# A nanobody against a charged helix of a Tox-ART-HYD1 protein

A small, mostly polar surface is hard to bind, because each group taken out of water needs a new partner. The site on this Tox-ART-HYD1 domain-containing protein from Pseudomonadota posed that problem: a short helix mixed acidic, basic and neutral side chains, and the flanking loops were rich in positive charge.

Target sequence: MSCGSTKEELTTRVRHYTNRKGSNAIRESGVIKTHDNNRVYVEAANKKPLNQLDAETKYQIKRGRGRDYVGIDVPNSKLEWVKNPRYGTEELTVKGDIPLTNPGIVQRR

Starting nanobody: EVQLVESGGGLVQAGESLRLSCAASGSTGGILIMGWYRQPPGKQREGVAAINSGGGARYAESVKGRFAISKANAKNTVYLQMNSLRPEDTAVYYCKVLGTLNEYWGQGTQVTVSS

A model of the two together, with the target as the first chain:
């Protein structure tokens, strides 16, 4: 097995939406932490970020948590699609906390 | 391509109700979100409410508890029920559809709430 460095594994640029408290905590800690379900919810960053209302509606995230976002590179092996049991939609996730790789933290008004 | 037809705007008194409708037609298979935005006189356009394909809704804080968004599943039509209207709700209301490739906007319908 190779040493597992990022040079040997393909990555995907992803975006995580959060509130101001969350984006501040991420900037300060250098990690996006999970809370309840041991997953971090993300989207592929191949299109423009959604505005707050659209992000909160598309992903059914708590009001205010679509305000800010963090772009990061994540190894493809850590990405997993899961089904939302309430709405039946597919959601892209990362298992466990995400250490920041090449981060772009955007705090929006 | 998606075409949007809005209806239901008008002049009402404060405290009254109004229901907006927006029907989407055309290439509607890729619709992710249908929603409402408004532009008050002299102000920037702001989000009001939106609903995803599975029926999950979100609201701006200023309208939560007074407005309700819903959709007719088979008709690609979204509704905004506006209760307890206030003069500050006066605005041009725009329907928006977010698709997989593009977003689409209606032409707007005027809502005027007199005190």
């Amino acid at each position: 097995m190779s040493c597992g460095s990022t040079k040997e594994e393909l990555t995907t640029r992803v975006r995580h939406y959060t509130n101001r408290k969350g984006s501040n905590a991420i900037r300060e800690s250098g990690v996006i932490k999970t809370h309840d379900n041991n997953r971090v919810y993300v989207e592929a960053a191949n299109k423009k970020p959604l505005n707050q209302l659209d992000a909160e509606t598309k992903y059914q995230i708590k009001r205010g948590r679509g305000r800010d976002y963090v772009g990061i590179d994540v190894p493809n092996s850590k990405l997993e699609w899961v089904k939302n049991p309430r709405y039946g939609t597919e959601e892209l996730t990362v298992k466990g906390d995400i250490p920041l790789t090449n981060p772009g933290i955007v705090q929006r008004r | 391509e998606v075409q949007l037809v809005e209806s239901g705007g008008g002049l009402v008194q404060a405290g009254e109700s109004l229901r907006l409708s927006c029907a989407a037609s055309g290439s509607t298979g890729g619709i992710l979100i249908m929603g409402w935005y408004r532009q008050p006189p002299g102000k920037q356009r702001e989000g009001v409410a939106a609903i995803n394909s599975g029926g999950g809704a979100r609201y701006a804080e200023s309208v939560k508890g007074r407005f309700a968004i819903s959709k007719a599943n088979a008709k690609n039509t979204v509704y905004l029920q506006m209760n307890s209207l206030r003069p500050e709700d006066t605005a041009v209301y725009y329907c928006k559809v977010l698709g997989t490739l593009n977003e689409y906007w209606g032409q707007g319908t005027q809502v005027t709430v007199s005190s």

All structures were modelled, and every verdict came from a computed assessment of the interface, not from a binding measurement. Residues are numbered sequentially along each chain, not by an antibody scheme.

Initially, binder I33, A50 and N52 lay against the helix around target T57, binder Y37 and K96 engaged target D54, and binder R58 reached target Q60 and I61. Each mutant was made from and compared with the template, the best design so far.

## G54Y and Y59F

The mutant carrying G54Y and Y59F in CDR2 was predicted to bind better and became the template. Binder G54 had only grazed target Y87, whereas the tyrosine lay against target Q60, Y87 and T89. Binder position 59 stayed peripheral. Added buried surface at position 54 was the likelier cause, although the replacements were not separated.

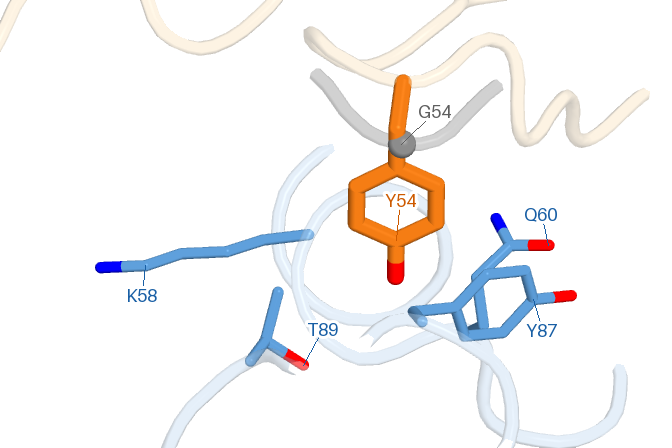
Binder G54Y near target Q60, Y87 and T89, with the old side chain gray, the new one orange and target residues blue. Dashes in these pictures mark polar contacts in a single prediction; a bond that most other predictions lack is treated as absent in the text.

## I33H and R58S

Combining I33H with R58S gave a far poorer predicted binder, which could not be placed reliably. Binder I33 had covered target D54, T57 and K58, while binder R58 had run along target E56, T57 and Q60 and hydrogen-bonded to the Q60 and I61 backbone. Serine lacks that reach, and histidine may have fitted the helix poorly.

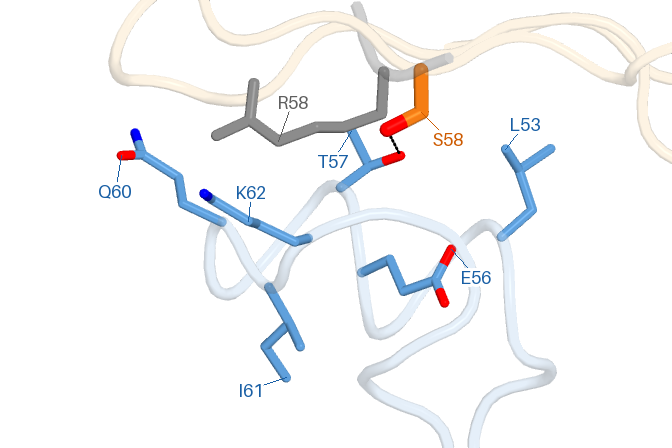
Binder R58S beside target E56, T57, Q60 and I61.

## N52L and R58T

The calculation strongly disfavored N52L with R58T, yielding no dependable binding mode. Leucine's side chain cannot reproduce the hydrogen bond from binder N52 to the target T57 backbone, and threonine is much shorter than arginine. Either change could have loosened CDR2's hold on the target main chain.

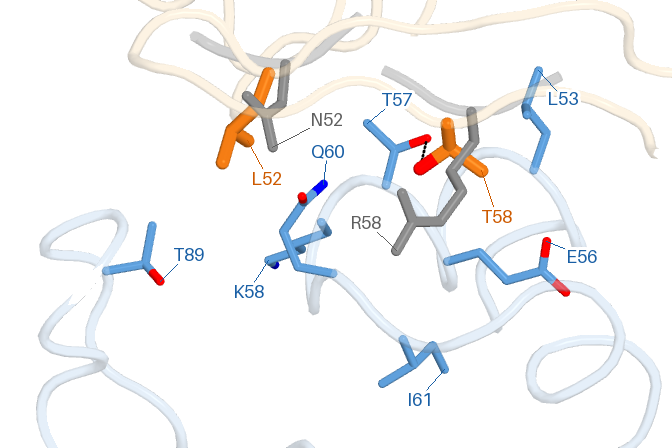
Binder R58T and N52L around target T57, Q60 and I61.

## G56N and K96S

G56N with K96S was predicted to bind far worse, and its position on the target was uncertain. Serine removed the charge behind binder K96's salt bridge to target D54, a plausible cause. Asparagine also added bulk where binder G56 had skimmed target T57 and Q60.

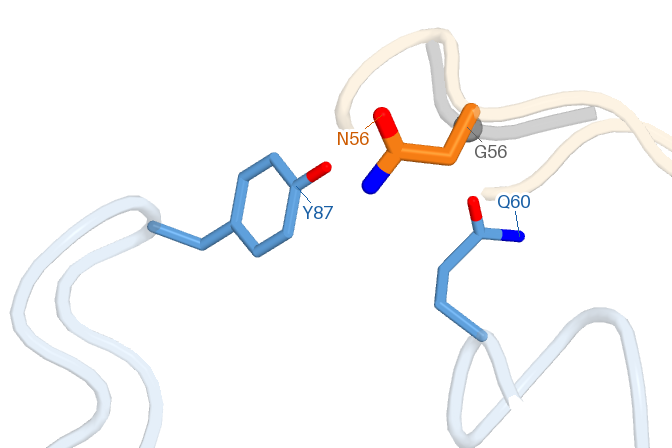
Binder G56N, laid onto the template's pose, near target Q60 and Y87.

## L32E and A57Q

L32E and A57Q together were predicted to stabilize the complex, and both were carried forward. Binder L32 in CDR1 had hardly met target K58, but glutamate formed a salt bridge with it. Binder position 57 remained marginal to target Q60, so the new charge pair probably mattered more.

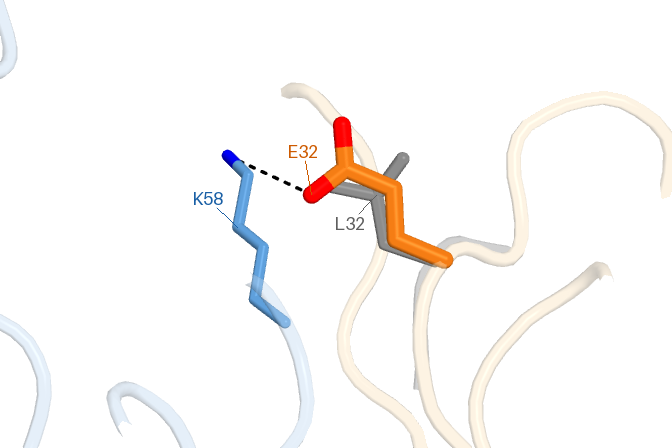
Binder L32E beside target K58.

## I33V and Y54V

The calculation favored I33V with Y54V, making this mutant the template. Binder V33 kept target T57 and K58 but left D54, and binder V54 retained only target T89. Elsewhere, binder E32 settled against target K58 and binder L98 against target L50, while binder Y37 lost its packing with target N51. The smaller side chains may have let the nanobody seat more comfortably.

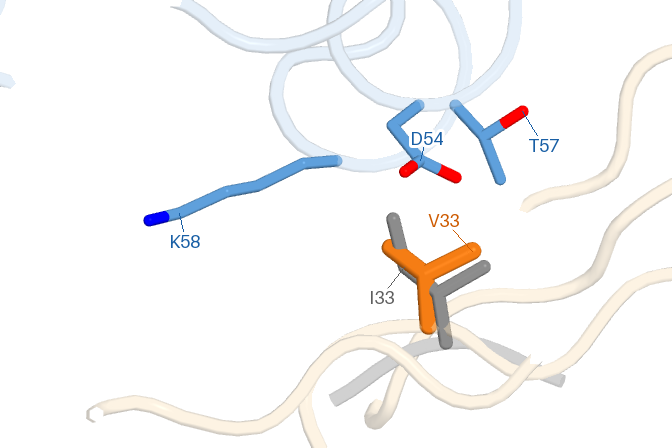
Binder I33V facing target D54, T57 and K58.

## G56I and R58N

The G56I and R58N mutant was a poorer predicted binder. Binder I56 gained contact with target Q60 and Y87, but binder N58 offered only a hydrogen bond to target T57 in place of arginine's network. The new nonpolar contact apparently did not cover that loss.

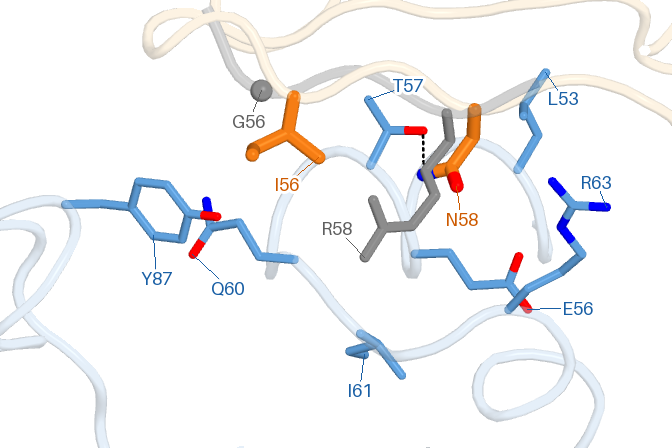
Binder R58N and G56I near target T57, Q60, I61 and Y87.

## E32L and Q57T

E32L with Q57T was predicted to destabilize the complex greatly. Binder L32 still touched target K58 but could not pair with its charge, while binder T57 gained a backbone hydrogen bond to target Q60. The lost salt bridge suggested a cause, though it may not explain the whole decline.

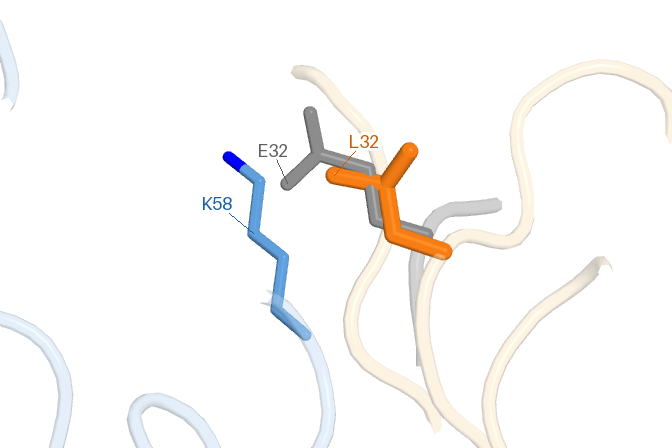
Binder E32L next to target K58.

## E32R and K96I

Introducing E32R and K96I produced a far poorer predicted binder with no trustworthy placement. Binder E32 had paired with target K58, and binder K96 with target D54. Arginine would bring like charge toward the lysine, and isoleucine would deprive the aspartate of its counterion.

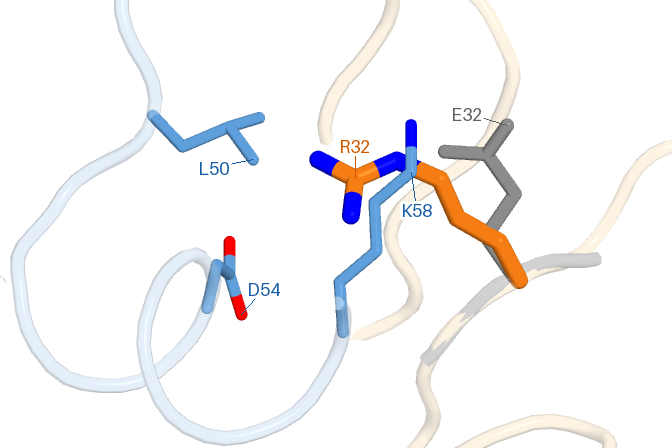
Binder E32R, laid onto the template's pose, near target L50, D54 and K58.

## E32P and L98I

E32P with L98I was heavily disfavored by the calculation, leaving the geometry unresolved. Proline removed the charge facing target K58 and may have distorted CDR1. Isoleucine, branched nearer the backbone, might not have matched binder L98's fit against target L50 and D54.

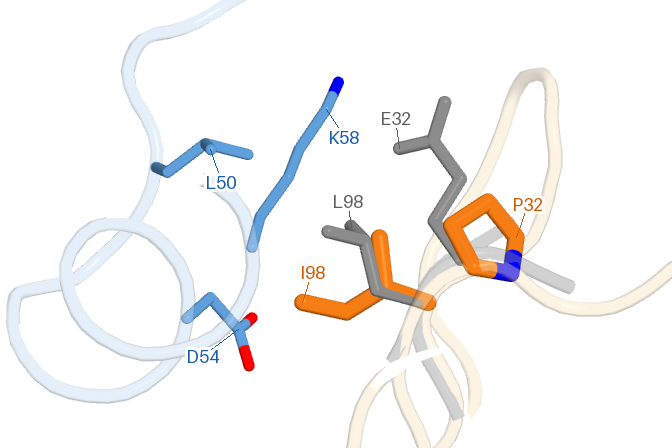
Binder L98I and E32P, laid onto the template's pose, with target L50, D54 and K58.

## V54I and L101F

Predicted binding was essentially unchanged by V54I and L101F, so the template was retained. Binder position 54 traded contact with target T89 for Y87, apparently an even exchange. Binder F101, like the leucine before it, only brushed target K47.

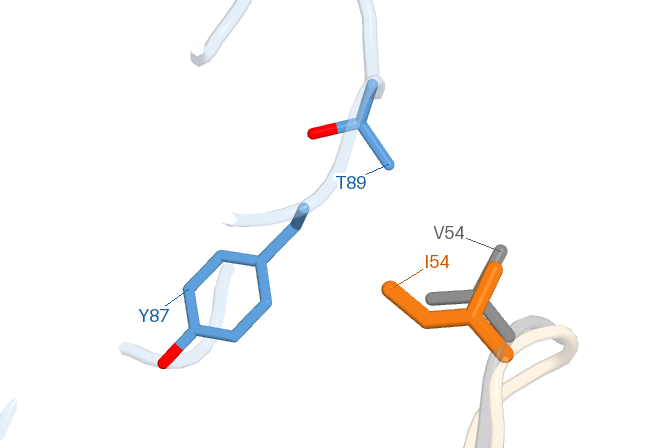
Binder V54I near target Y87 and T89.

## N102G and E103D

The CDR3 replacements N102G and E103D were about neutral in the calculation and were not kept. Binder position 102 made no lasting contact in either form. The shorter binder D103 lost the salt bridge to target K48 and stayed near the like charge of target D54, suggesting that this bridge contributed little.

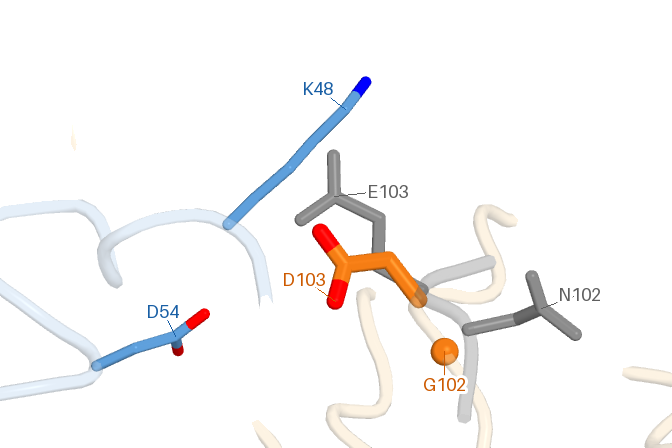
Binder E103D and N102G with target K48 and D54.

## N52W and F59L

With N52W and F59L, the nanobody was predicted to bind far worse and had no reliable orientation. Tryptophan was probably too large for the place where binder N52 had hydrogen-bonded to the target T57 backbone. Binder F59 had scarcely reached target R63, making its replacement the less obvious cause.

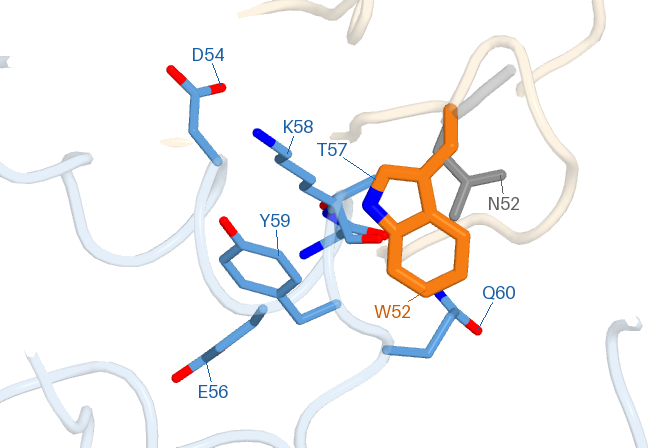
Binder N52W, laid onto the template's pose, by target T57, K58 and Q60.

## V33D and R58M

A large predicted destabilization followed V33D with R58M, and no convincing complex emerged. Aspartate put a charge where binder V33 had made nonpolar contact with target T57 and K58. Methionine kept much of arginine's length but could not donate its hydrogen bonds to target Q60 and I61.

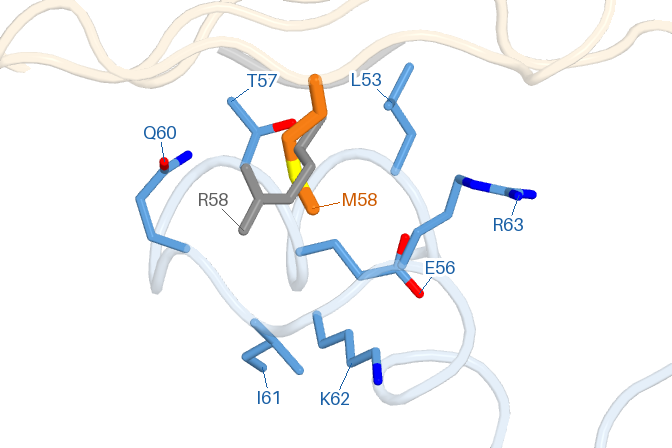
Binder R58M, laid onto the template's pose, beside target E56, T57, Q60 and I61.

## G56R and L98Q

G56R and L98Q made a much poorer predicted binder. Binder R56 lay against target Q60 and Y87, while binder Q98 kept target L50 but lost D54. Binder E32 gained a salt bridge to target K47, and binder E103 no longer sat near target D54. These apparent benefits may have been outweighed by a polar amide replacing leucine, or by the loss of glycine's flexibility.

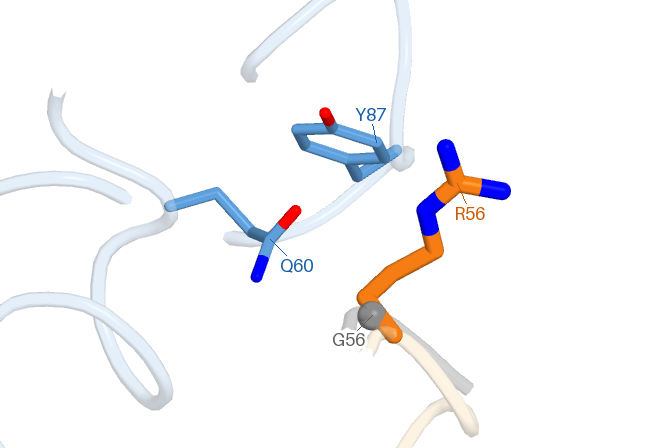
Binder G56R near target Q60 and Y87.

## N52T and L98W

The calculation sharply disfavored N52T with L98W and gave no credible arrangement. Threonine may have missed binder N52's hydrogen bond to target T57, and tryptophan may have crowded target L50 and D54, where binder L98 had fitted.

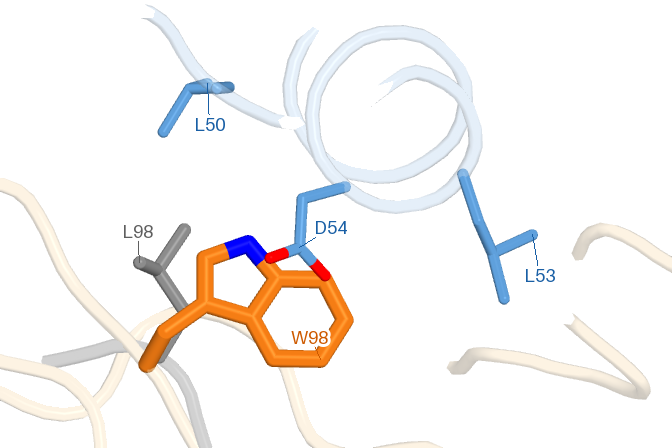
Binder L98W, laid onto the template's pose, by target L50, L53 and D54.

## G56S and F59W

G56S with F59W was predicted to bind about as well as the template and was not adopted. Binder S56 contacted target Q60, and binder W59 remained marginal to target R63. Binder R58 exchanged a hydrogen bond to target Q60 for one to the target E56 backbone, so gains and losses may have cancelled.

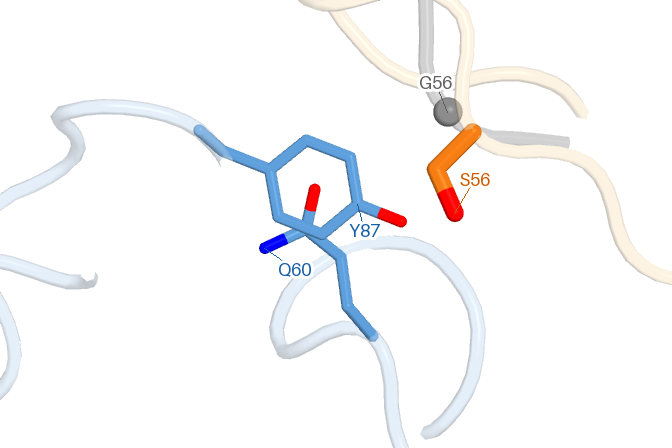
Binder G56S near target Q60 and Y87.

## E32L and F59Y

Restoring starting residues through E32L and F59Y gave a mutant predicted to bind worse. Binder L32 kept contact with target K58 without the salt bridge, and binder position 59 still only grazed target R63. As in the earlier E32L mutant, the missing negative charge was the probable cause.

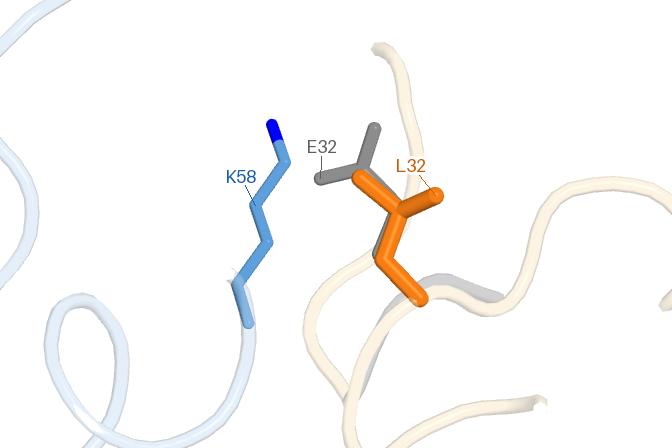
Binder E32L facing target K58.

## What the target wants from a binder

The best design was the template produced by I33V and Y54V. It carried L32E, I33V, G54V, A57Q and Y59F relative to the start and was predicted to bind far better, with a confidently modelled interface.

Final nanobody: EVQLVESGGGLVQAGESLRLSCAASGSTGGIEVMGWYRQPPGKQREGVAAINSVGGQRFAESVKGRFAISKANAKNTVYLQMNSLRPEDTAVYYCKVLGTLNEYWGQGTQVTVSS

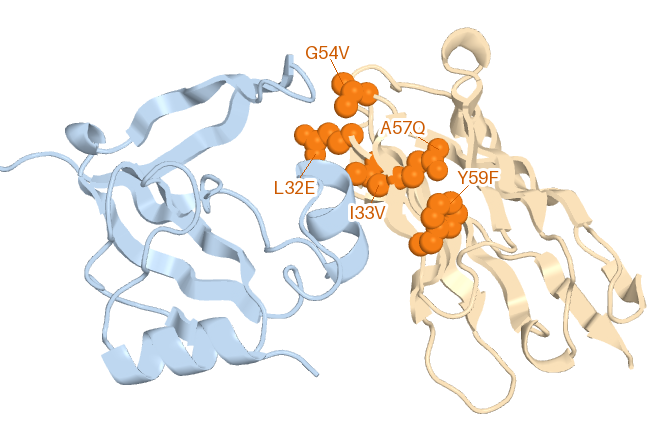
The final complex, with the target pale blue, the binder pale orange and side chains that differ from the start as orange spheres.

The predictions favored compact nonpolar side chains against the helix and its neighboring loop: binder V33 on target T57 and K58, binder A50 on target L53 and T57, and binder L98 on target L50 and D54. Around these they favored complementary charges, with binder E32 facing target K58 and binder K96 facing target D54, and hydrogen-bond donors of suitable reach, binder N52 and R58, for the target backbone. Binder Y37, E61 and T100 also made polar contacts, with target N51 and D54, R63, and K47 respectively, but were never varied.

The calculations disfavored every mutant that replaced binder E32, N52, R58, K96 or L98, although replacements always came in pairs, so individual roles remain inferences. They allowed more freedom at binder positions 54, 59 and 101 to 103, and accepted serine at 56. Overall, the predictions favored varying this rim while avoiding broken central charge pairs, lost hydrogen bonds to the target backbone, and bulky or polar groups in the snug nonpolar contacts.